Researcher: The target is a MarR family DNA-binding transcriptional regulator from Acidobacteriaceae, and the binder is a 66-residue minibinder.

Target sequence: MAVLTKKQKTVHAKPERLAELAEFRFRLRRFLGFSETAAEAAGISAQQYQLLQVVAAVPEGSECSISYLAQRMLLRHNSAVELVDRAERSGLVRRVADVADHRRSLVEVTEQGNRVLTTLVEAHLAEIETEGPELLHALQQLISGRQSGKRNGTR

Starting binder: DDNRVFRRAERQYRFFMSAVENGKLPDPDLREFTKQFVIGMLNIAKAKGENVEEASEYIREAEAVQ

The two are predicted to dock like this:
Amino acid sequence: MAVLTKKQKTVHAKPERLAELAEFRFRLRRFLGFSETAAEAAGISAQQYQLLQVVAAVPEGSECSISYLAQRMLLRHNSAVELVDRAERSGLVRRVADVADHRRSLVEVTEQGNRVLTTLVEAHLAEIETEGPELLHALQQLISGRQSGKRNGTR
Amino acid sequence: DDNRVFRRAERQYRFFMSAVENGKLPDPDLREFTKQFVIGMLNIAKAKGENVEEASEYIREAEAVQ
Repeated sequence: MAVLTKKQKTVHAKPERLAELAEFRFRLRRFLGFSETAAEAAGISAQQYQLLQVVAAVPEGSECSISYLAQRMLLRHNSAVELVDRAERSGLVRRVADVADHRRSLVEVTEQGNRVLTTLVEAHLAEIETEGPELLHALQQLISGRQSGKRNGTR
Repeated sequence: DDNRVFRRAERQYRFFMSAVENGKLPDPDLREFTKQFVIGMLNIAKAKGENVEEASEYIREAEAVQ
């Protein structure tokens, strides 16, 4: 006589976990969509805005080389070179010689780039104040989903 | 959400006008760039057909800021 196990036919957390992932993706897409619109309104690309942030946020004791930018932006080195070239032509950044290694350049934000960055940072912070709580909630639900799964059994 | 692009632009417009009124944008170059950014946001909303008349009014008000 064959004994059938029935205990694994339903995954109780799966429909809720799918809905939680969908909500998180929706909230993330809304924030990134704002970032694209804001960059367009500032006359730059979203990727140029990300470049400005990375250059301006270089930690004390680090140098803002093309290799550093490629790593922080998850770009191939050649793609980072092209992005810096475009940003430099747009007056957002400039290359300066590395005194310690003349075979490479460091990247700095220009005065124009700093105005763009300052405006966009404030715009993003304002958007986060309004839309950030929903994004935070969506992420928190995913991280604590095992606890939510337990509580589904009591509701 | 209906008119979401306009509502985002309106929020930035109100932030800008308040910052100017409260003296939080004293640098004229930054103030001018921020003004043009807000106008840009409102123009994007207009291009999508969202609250075109109201967006046009906000643009005129922002343009009057020195």

Where do they meet?

Modeller: On a helical surface of the target, formed by residues from Arg30 to Ala42 and from Arg115 to Glu131. It mixes alanines and larger nonpolar side chains with threonines and charged groups. The binder faces it with its first two helices. Every structure here is computed, and changes in binding reflect how a model rates each interface, with nothing measured.

Researcher: The starting binder is the current lead. What does Met41→Lys in the binder do to binding?

Modeller: It is predicted to weaken binding greatly. Met41 lies on helix 2, against target Thr37 and Ala41. With lysine, the model finds no reliable placement for the binder. A likely reason is that this patch offers nothing to compensate for burying a charge.

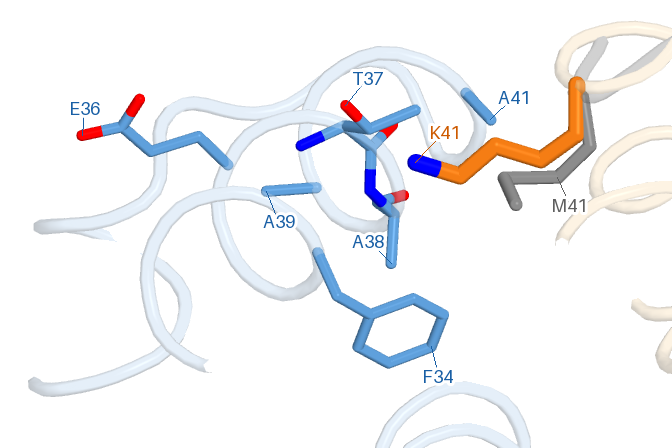
Met41→Lys laid onto the earlier pose near target Thr37 and Ala41, with the old side chain gray, the new one orange and target residues blue. Dashes in these pictures mark polar contacts in a single prediction; the text counts only contacts that most of the models share.

Researcher: Briefly: Arg11→Asn, Gln12→Glu and Phe37→Leu together, and binding?

Modeller: They severely impair predicted binding, and the pose becomes uncertain. In the current lead, Arg11 forms a salt bridge with target Glu127, and Gln12 hydrogen-bonds to the backbone of target Ala123. Phe37 nestles among target Ala38, Ala41, Ala42, Thr119, Leu120 and Ala123. The variant removes a positive charge, adds a negative one near an acidic surface and shrinks a central hydrophobic side chain. Any of these could be responsible.

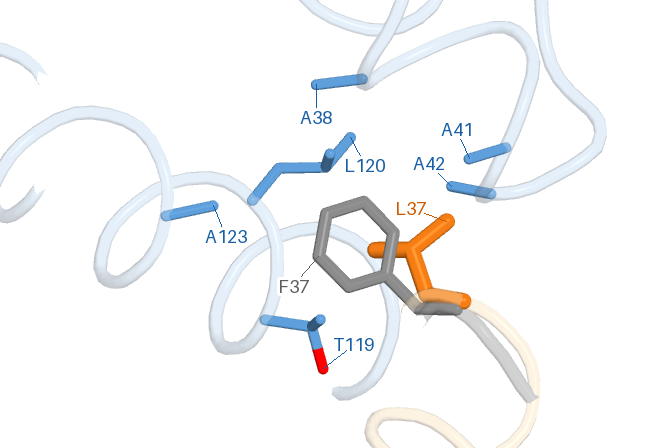
Phe37→Leu laid onto the earlier pose, among target Ala38, Ala41, Ala42, Thr119, Leu120 and Ala123.

Researcher: Is the effect of Leu30→Trp, Met41→Phe and Ile44→Leu on affinity positive, negative or null?

Modeller: Strongly negative in the prediction, again without a dependable pose. All three sit along binder helix 2: Leu30 by target Arg115 and Thr118, Met41 and Ile44 by target Thr37 and Ala41. The replacements remain hydrophobic, so bulk or shape may be the trouble, though no substitution can be singled out.

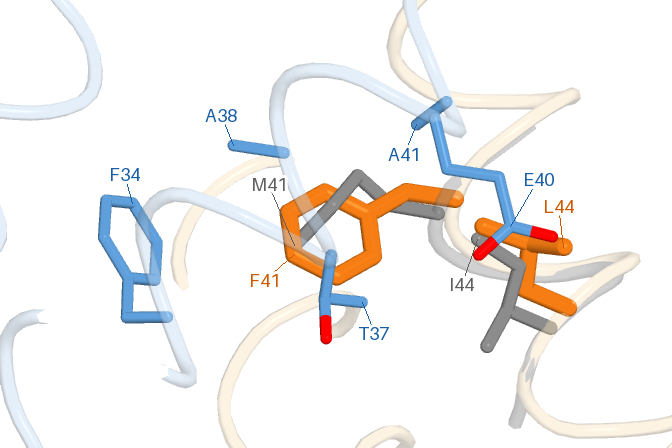
Met41→Phe and Ile44→Leu near target Phe34, Thr37, Glu40 and Ala41.

Researcher: With Arg8→His, Asp29→Ala and Phe33→Val, is binding tightened or loosened?

Modeller: Tightened, by the look of the model, and this variant becomes the current lead. His8 keeps Arg8's contact with target Phe34 and hydrogen-bonds to target Glu127 in place of a salt bridge, without holding a like charge beside target Arg30. Ala29 still meets target Arg115. Val33 retains target Arg115 and Val116 but gives up Ala42 and Thr119. Binder Arg11 and Gln12 also lose hydrogen bonds. Less repulsion or an easier fit might outweigh those losses, but the credit belongs to the set.

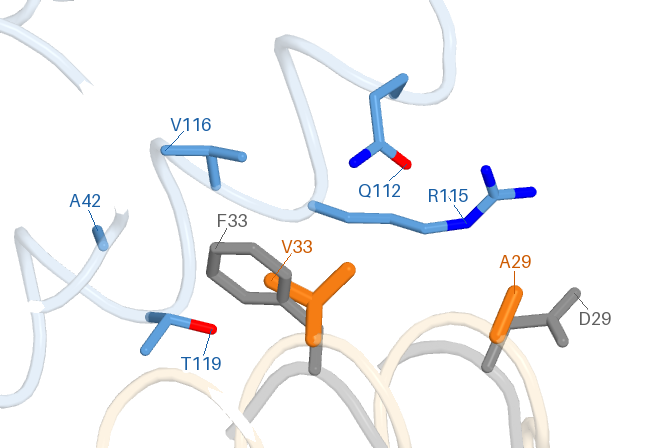
Phe33→Val and Asp29→Ala beside target Arg115, Val116 and Thr119.

Researcher: Does the Glu57→Lys variant lose or gain affinity relative to the current lead?

Modeller: Neither, as predicted, so the lead stays. Position 57 is on binder helix 3, and neither side chain makes a lasting contact with the target. That probably explains why reversing the charge matters so little.

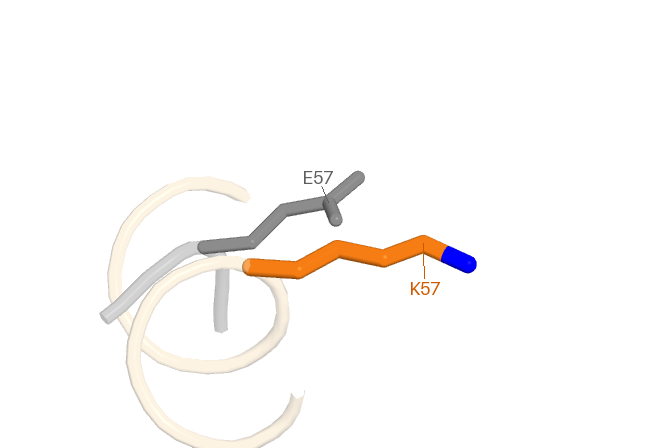
Glu57→Lys, with no target residue near enough to be drawn.

Researcher: What does Ala29→Leu do to binding?

Modeller: It weakens predicted binding sharply. Leucine rests against target Arg115, just as alanine does. Elsewhere, binder Arg4 leaves target Arg30, and binder Arg11 gains a salt bridge with target Glu131. These contacts don't explain so large a drop, though a bulkier side chain may disturb how helix 2 sits.

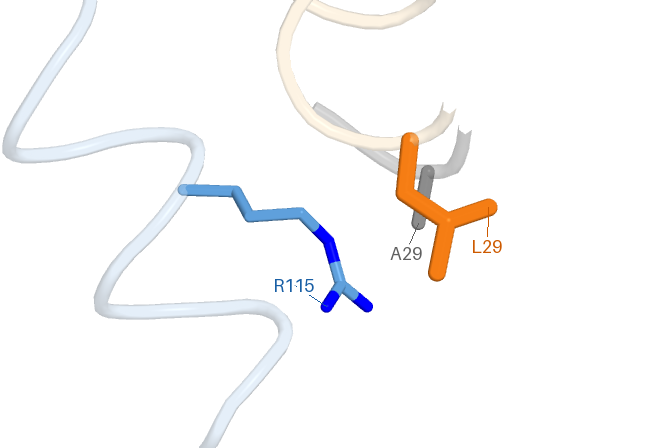
Ala29→Leu next to target Arg115.

Researcher: Briefly: Leu30→Lys and binding?

Modeller: It impairs binding in the model. Leu30 lies against target Arg115 and Thr118. Lysine instead hydrogen-bonds to Thr118, touches Thr119 and forms a salt bridge with Glu122 on the target. Meanwhile, binder Thr34 loses its hydrogen bond to target Thr119, and binder Met41 loses contact with target Thr37. The new polar contacts apparently fail to make up for the fit that leucine supports.

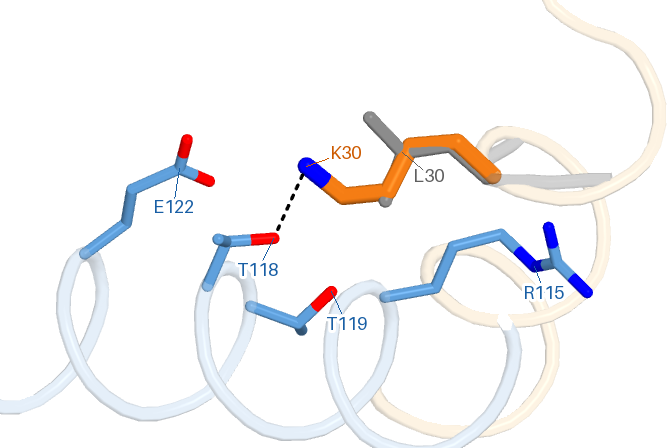
Leu30→Lys among target Arg115, Thr118, Thr119 and Glu122.

Researcher: Is the effect of Val33→Trp positive, negative or null?

Modeller: Negative, with a large predicted loss. Tryptophan keeps target Val116 and reaches Thr119, but loses Arg115, as does binder Ala29. New contacts from binder Arg11 and Gln12 don't rescue it. The starting phenylalanine shows that a ring can be accommodated here, but the larger indole may push this end of helix 2 out of place.

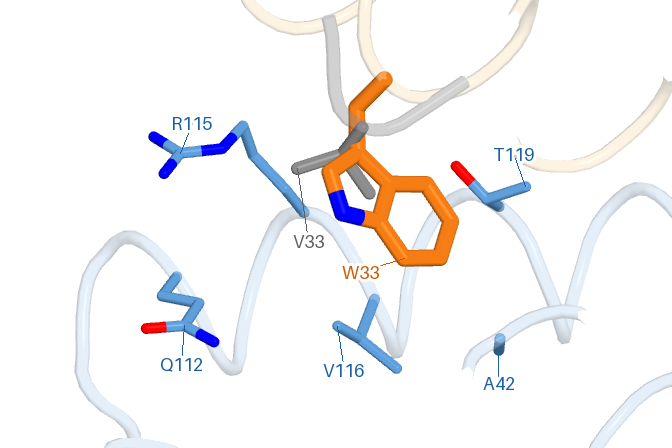
Val33→Trp near target Arg115, Val116 and Thr119.

Researcher: With Val5→Ala, is binding tightened or loosened?

Modeller: Seemingly neither, in the model, and the lead is unchanged. Val5, on binder helix 1, only grazes target Thr37, and alanine has no persistent contact. So slight a touch seems dispensable. A new salt bridge between binder Arg4 and target Glu131 brings no evident benefit.

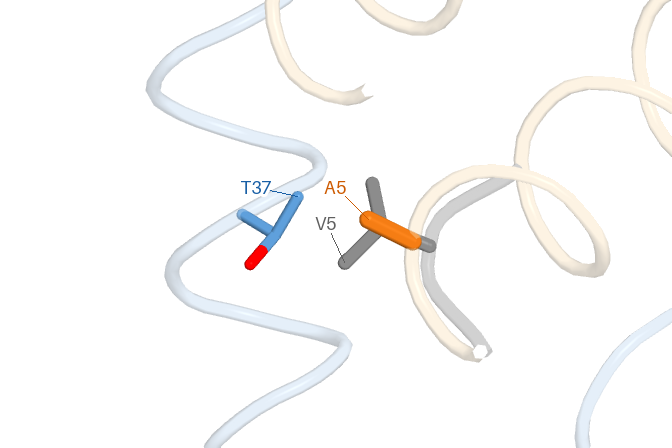
Val5→Ala near target Thr37.

Researcher: Does a variant with His8→Tyr, Val33→Ser and Phe37→Tyr lose or gain affinity?

Modeller: It is predicted to lose affinity. Tyr8 reaches target Gly33, Phe34 and Thr37 and makes backbone hydrogen bonds, but drops the bond to target Glu127. Ser33 trades valine's nonpolar contacts for a hydrogen bond to target Thr119. Tyr37 occupies much the same hollow as phenylalanine, losing target Ala42. Hydroxyl groups in formerly nonpolar spots could be costly, though the three effects can't be separated.

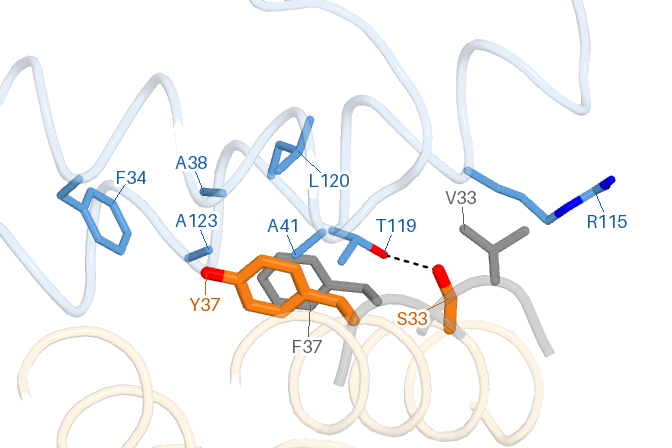
Phe37→Tyr and Val33→Ser near target Ala38, Ala41, Thr119, Leu120 and Ala123.

Researcher: What does Val5→Ile do to binding?

Modeller: Nothing notable; predicted binding holds steady, and the lead keeps valine. Isoleucine likewise just brushes target Thr37. Taken with the alanine variant, this suggests a peripheral position that is indifferent to modest changes in size.

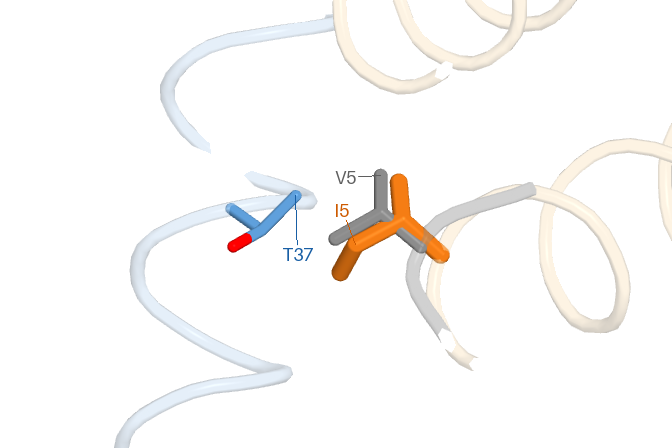
Val5→Ile beside target Thr37.

Researcher: Briefly: His8→Pro and binding?

Modeller: It improves predicted binding and joins the current lead. Proline keeps the contact with target Phe34 while giving up histidine's hydrogen bond to target Glu127. Binder Arg11 gains a salt bridge with target Glu131, Gln12 regains its bond to the backbone of target Ala123, and Arg4 moves away from the like charge of target Arg30. Proline often disrupts helices but is better tolerated near their beginnings. Here it may help helix 1 settle against the target, although similar contact shifts also appear in variants that fare poorly.

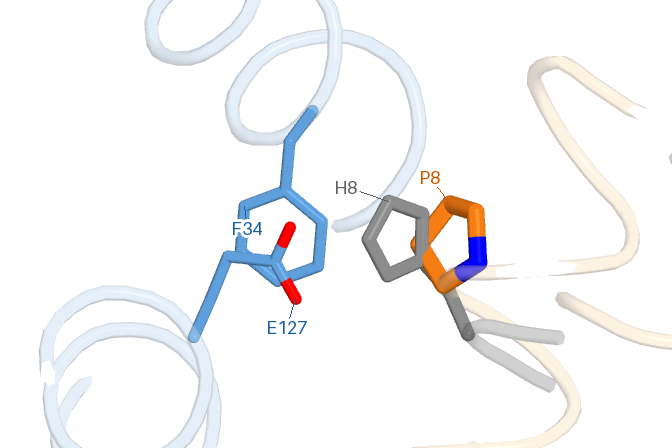
His8→Pro with target Phe34 and Glu127.

Researcher: Is the effect of Ala19→Arg positive, negative or null?

Modeller: Positive, by prediction, so the current lead takes it on. Ala19, on binder helix 1, has no steady partner. Arginine makes only glancing contact with target Glu122, while binder Phe15 comes to rest against that same glutamate. A positive charge near this acidic edge plausibly helps, even without a salt bridge.

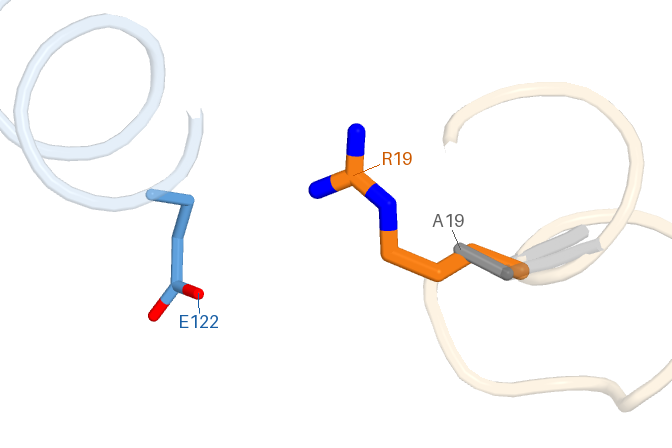
Ala19→Arg near target Glu122.

Researcher: With Arg19→Ala, Thr34→Arg and Gln36→Arg, is binding tightened or loosened?

Modeller: Loosened, going by the prediction. Ala19 no longer reaches target Glu122, and binder Phe15 loses that contact too. Arg34 still lies against target Thr119 but lacks threonine's hydrogen bond to it. Arg36, like glutamine, merely skims target Ala41. Undoing the gain at position 19 probably contributes, and the missing hydrogen bond may add to the loss.

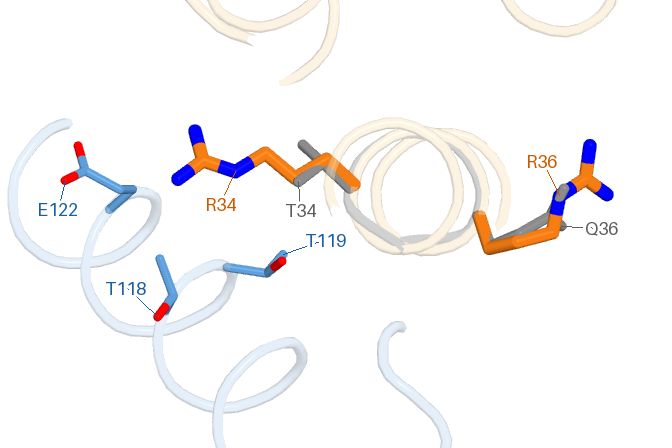
Thr34→Arg and Gln36→Arg, with target Thr118, Thr119 and Glu122.

Researcher: Does the variant with Gln12→Phe, Thr34→Ser and Gly40→Ser lose or gain affinity?

Modeller: It loses a great deal of predicted affinity. Phe12 touches target Thr119, Glu122 and Ala123, but leaves target Phe34 and cannot make glutamine's hydrogen bond to the Ala123 backbone. Ser34 keeps the bond to target Thr119 without threonine's close packing. Ser40 adds a bond to the backbone of target Ala41, which glycine hardly reaches. Binder Phe15 and Met41 also lose contact with target Ala126 and Phe34, respectively, suggesting a shifted fit whose cause isn't isolated.

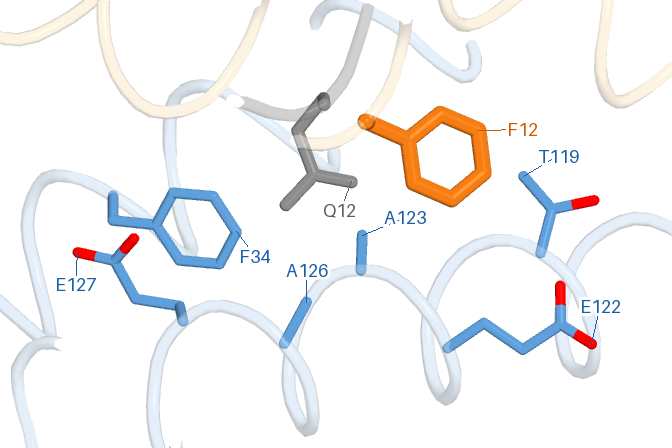
Gln12→Phe near target Phe34, Thr119, Glu122 and Ala123.

Researcher: What does Thr34→His do to binding?

Modeller: It weakens binding, as modelled. Histidine preserves both the packing and the hydrogen bond with target Thr119 and adds a bond to target Glu122. Binder Arg19 even gains a salt bridge with that glutamate. The contacts don't account for the loss; threonine's compact, branched shape may simply fit better.

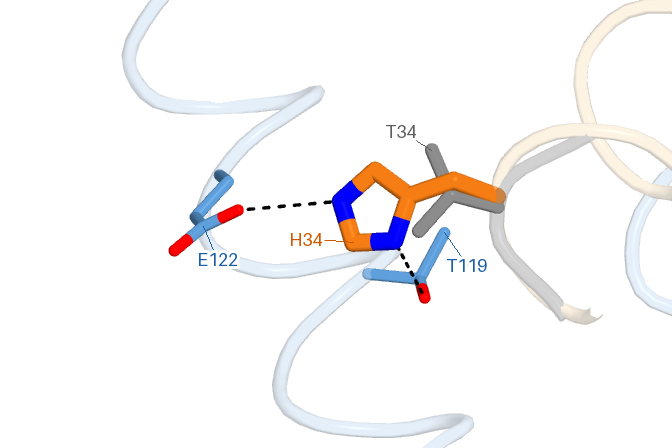
Thr34→His beside target Thr119 and Glu122.

Researcher: Briefly: Gln12→Phe, Arg19→Ala and Ala29→Asp, and binding?

Modeller: They impair it heavily in the prediction. Phe12 meets target Glu122 and Ala123, again without the backbone hydrogen bond or the contact with target Phe34. Ala19 loses touch with target Glu122, while Asp29 remains against target Arg115. Binder Phe15 and Met41 lose the same partners as in the other Phe12 variant. That recurrence casts suspicion on Phe12, but it never appears alone.

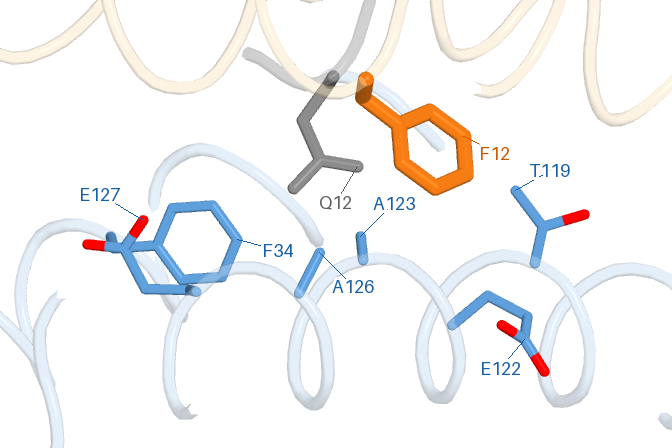
Gln12→Phe with target Phe34, Glu122, Ala123 and Ala126.

Researcher: Which design is best overall?

Modeller: The lead that carries Arg8→Pro, Ala19→Arg, Asp29→Ala and Phe33→Val. Its predicted binding is far better than the starting binder's, and its interface is modelled with confidence.

Final binder: DDNRVFRPAERQYRFFMSRVENGKLPDPALREVTKQFVIGMLNIAKAKGENVEEASEYIREAEAVQ

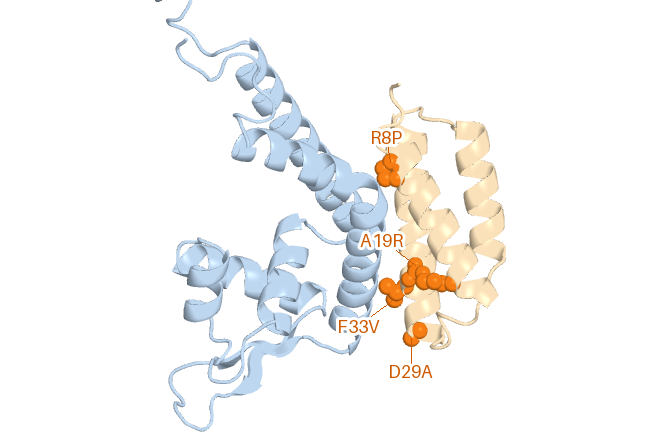
The final complex, with the target pale blue, the binder pale orange and the side chains that differ from the start as orange spheres.

Researcher: What does this target want from a binder?

Modeller: The predictions favor a closely fitting, mostly nonpolar face on binder helix 2. Phe37 fills the alanine-rich hollow beside target Leu120, with Met41 and Ile44 alongside target Ala41, though Phe37 and Ile44 are only ever changed in combinations. Near target Arg115, the preference is for small Ala29, nonpolar Leu30 and compact Val33. Binder Thr34 supplies both packing and a hydrogen bond to target Thr119.

On helix 1, they favor Pro8 against target Phe34, Gln12 bonding to the target Ala123 backbone, and Phe15 against target Glu122 and Ala126. Positive charge suits the acidic edge, with binder Arg11 at target Glu127 and Glu131, and Arg19 near Glu122. Binder positions 5 and 57 tolerate the changes tried.

They argue against lysine at binder positions 30 and 41, leucine at 29, tryptophan at 33, histidine at 34 and, less certainly, phenylalanine at 12. Extra hydrogen bonds and salt bridges are no guarantee of better predicted binding here, where the shape of the fit appears to matter more.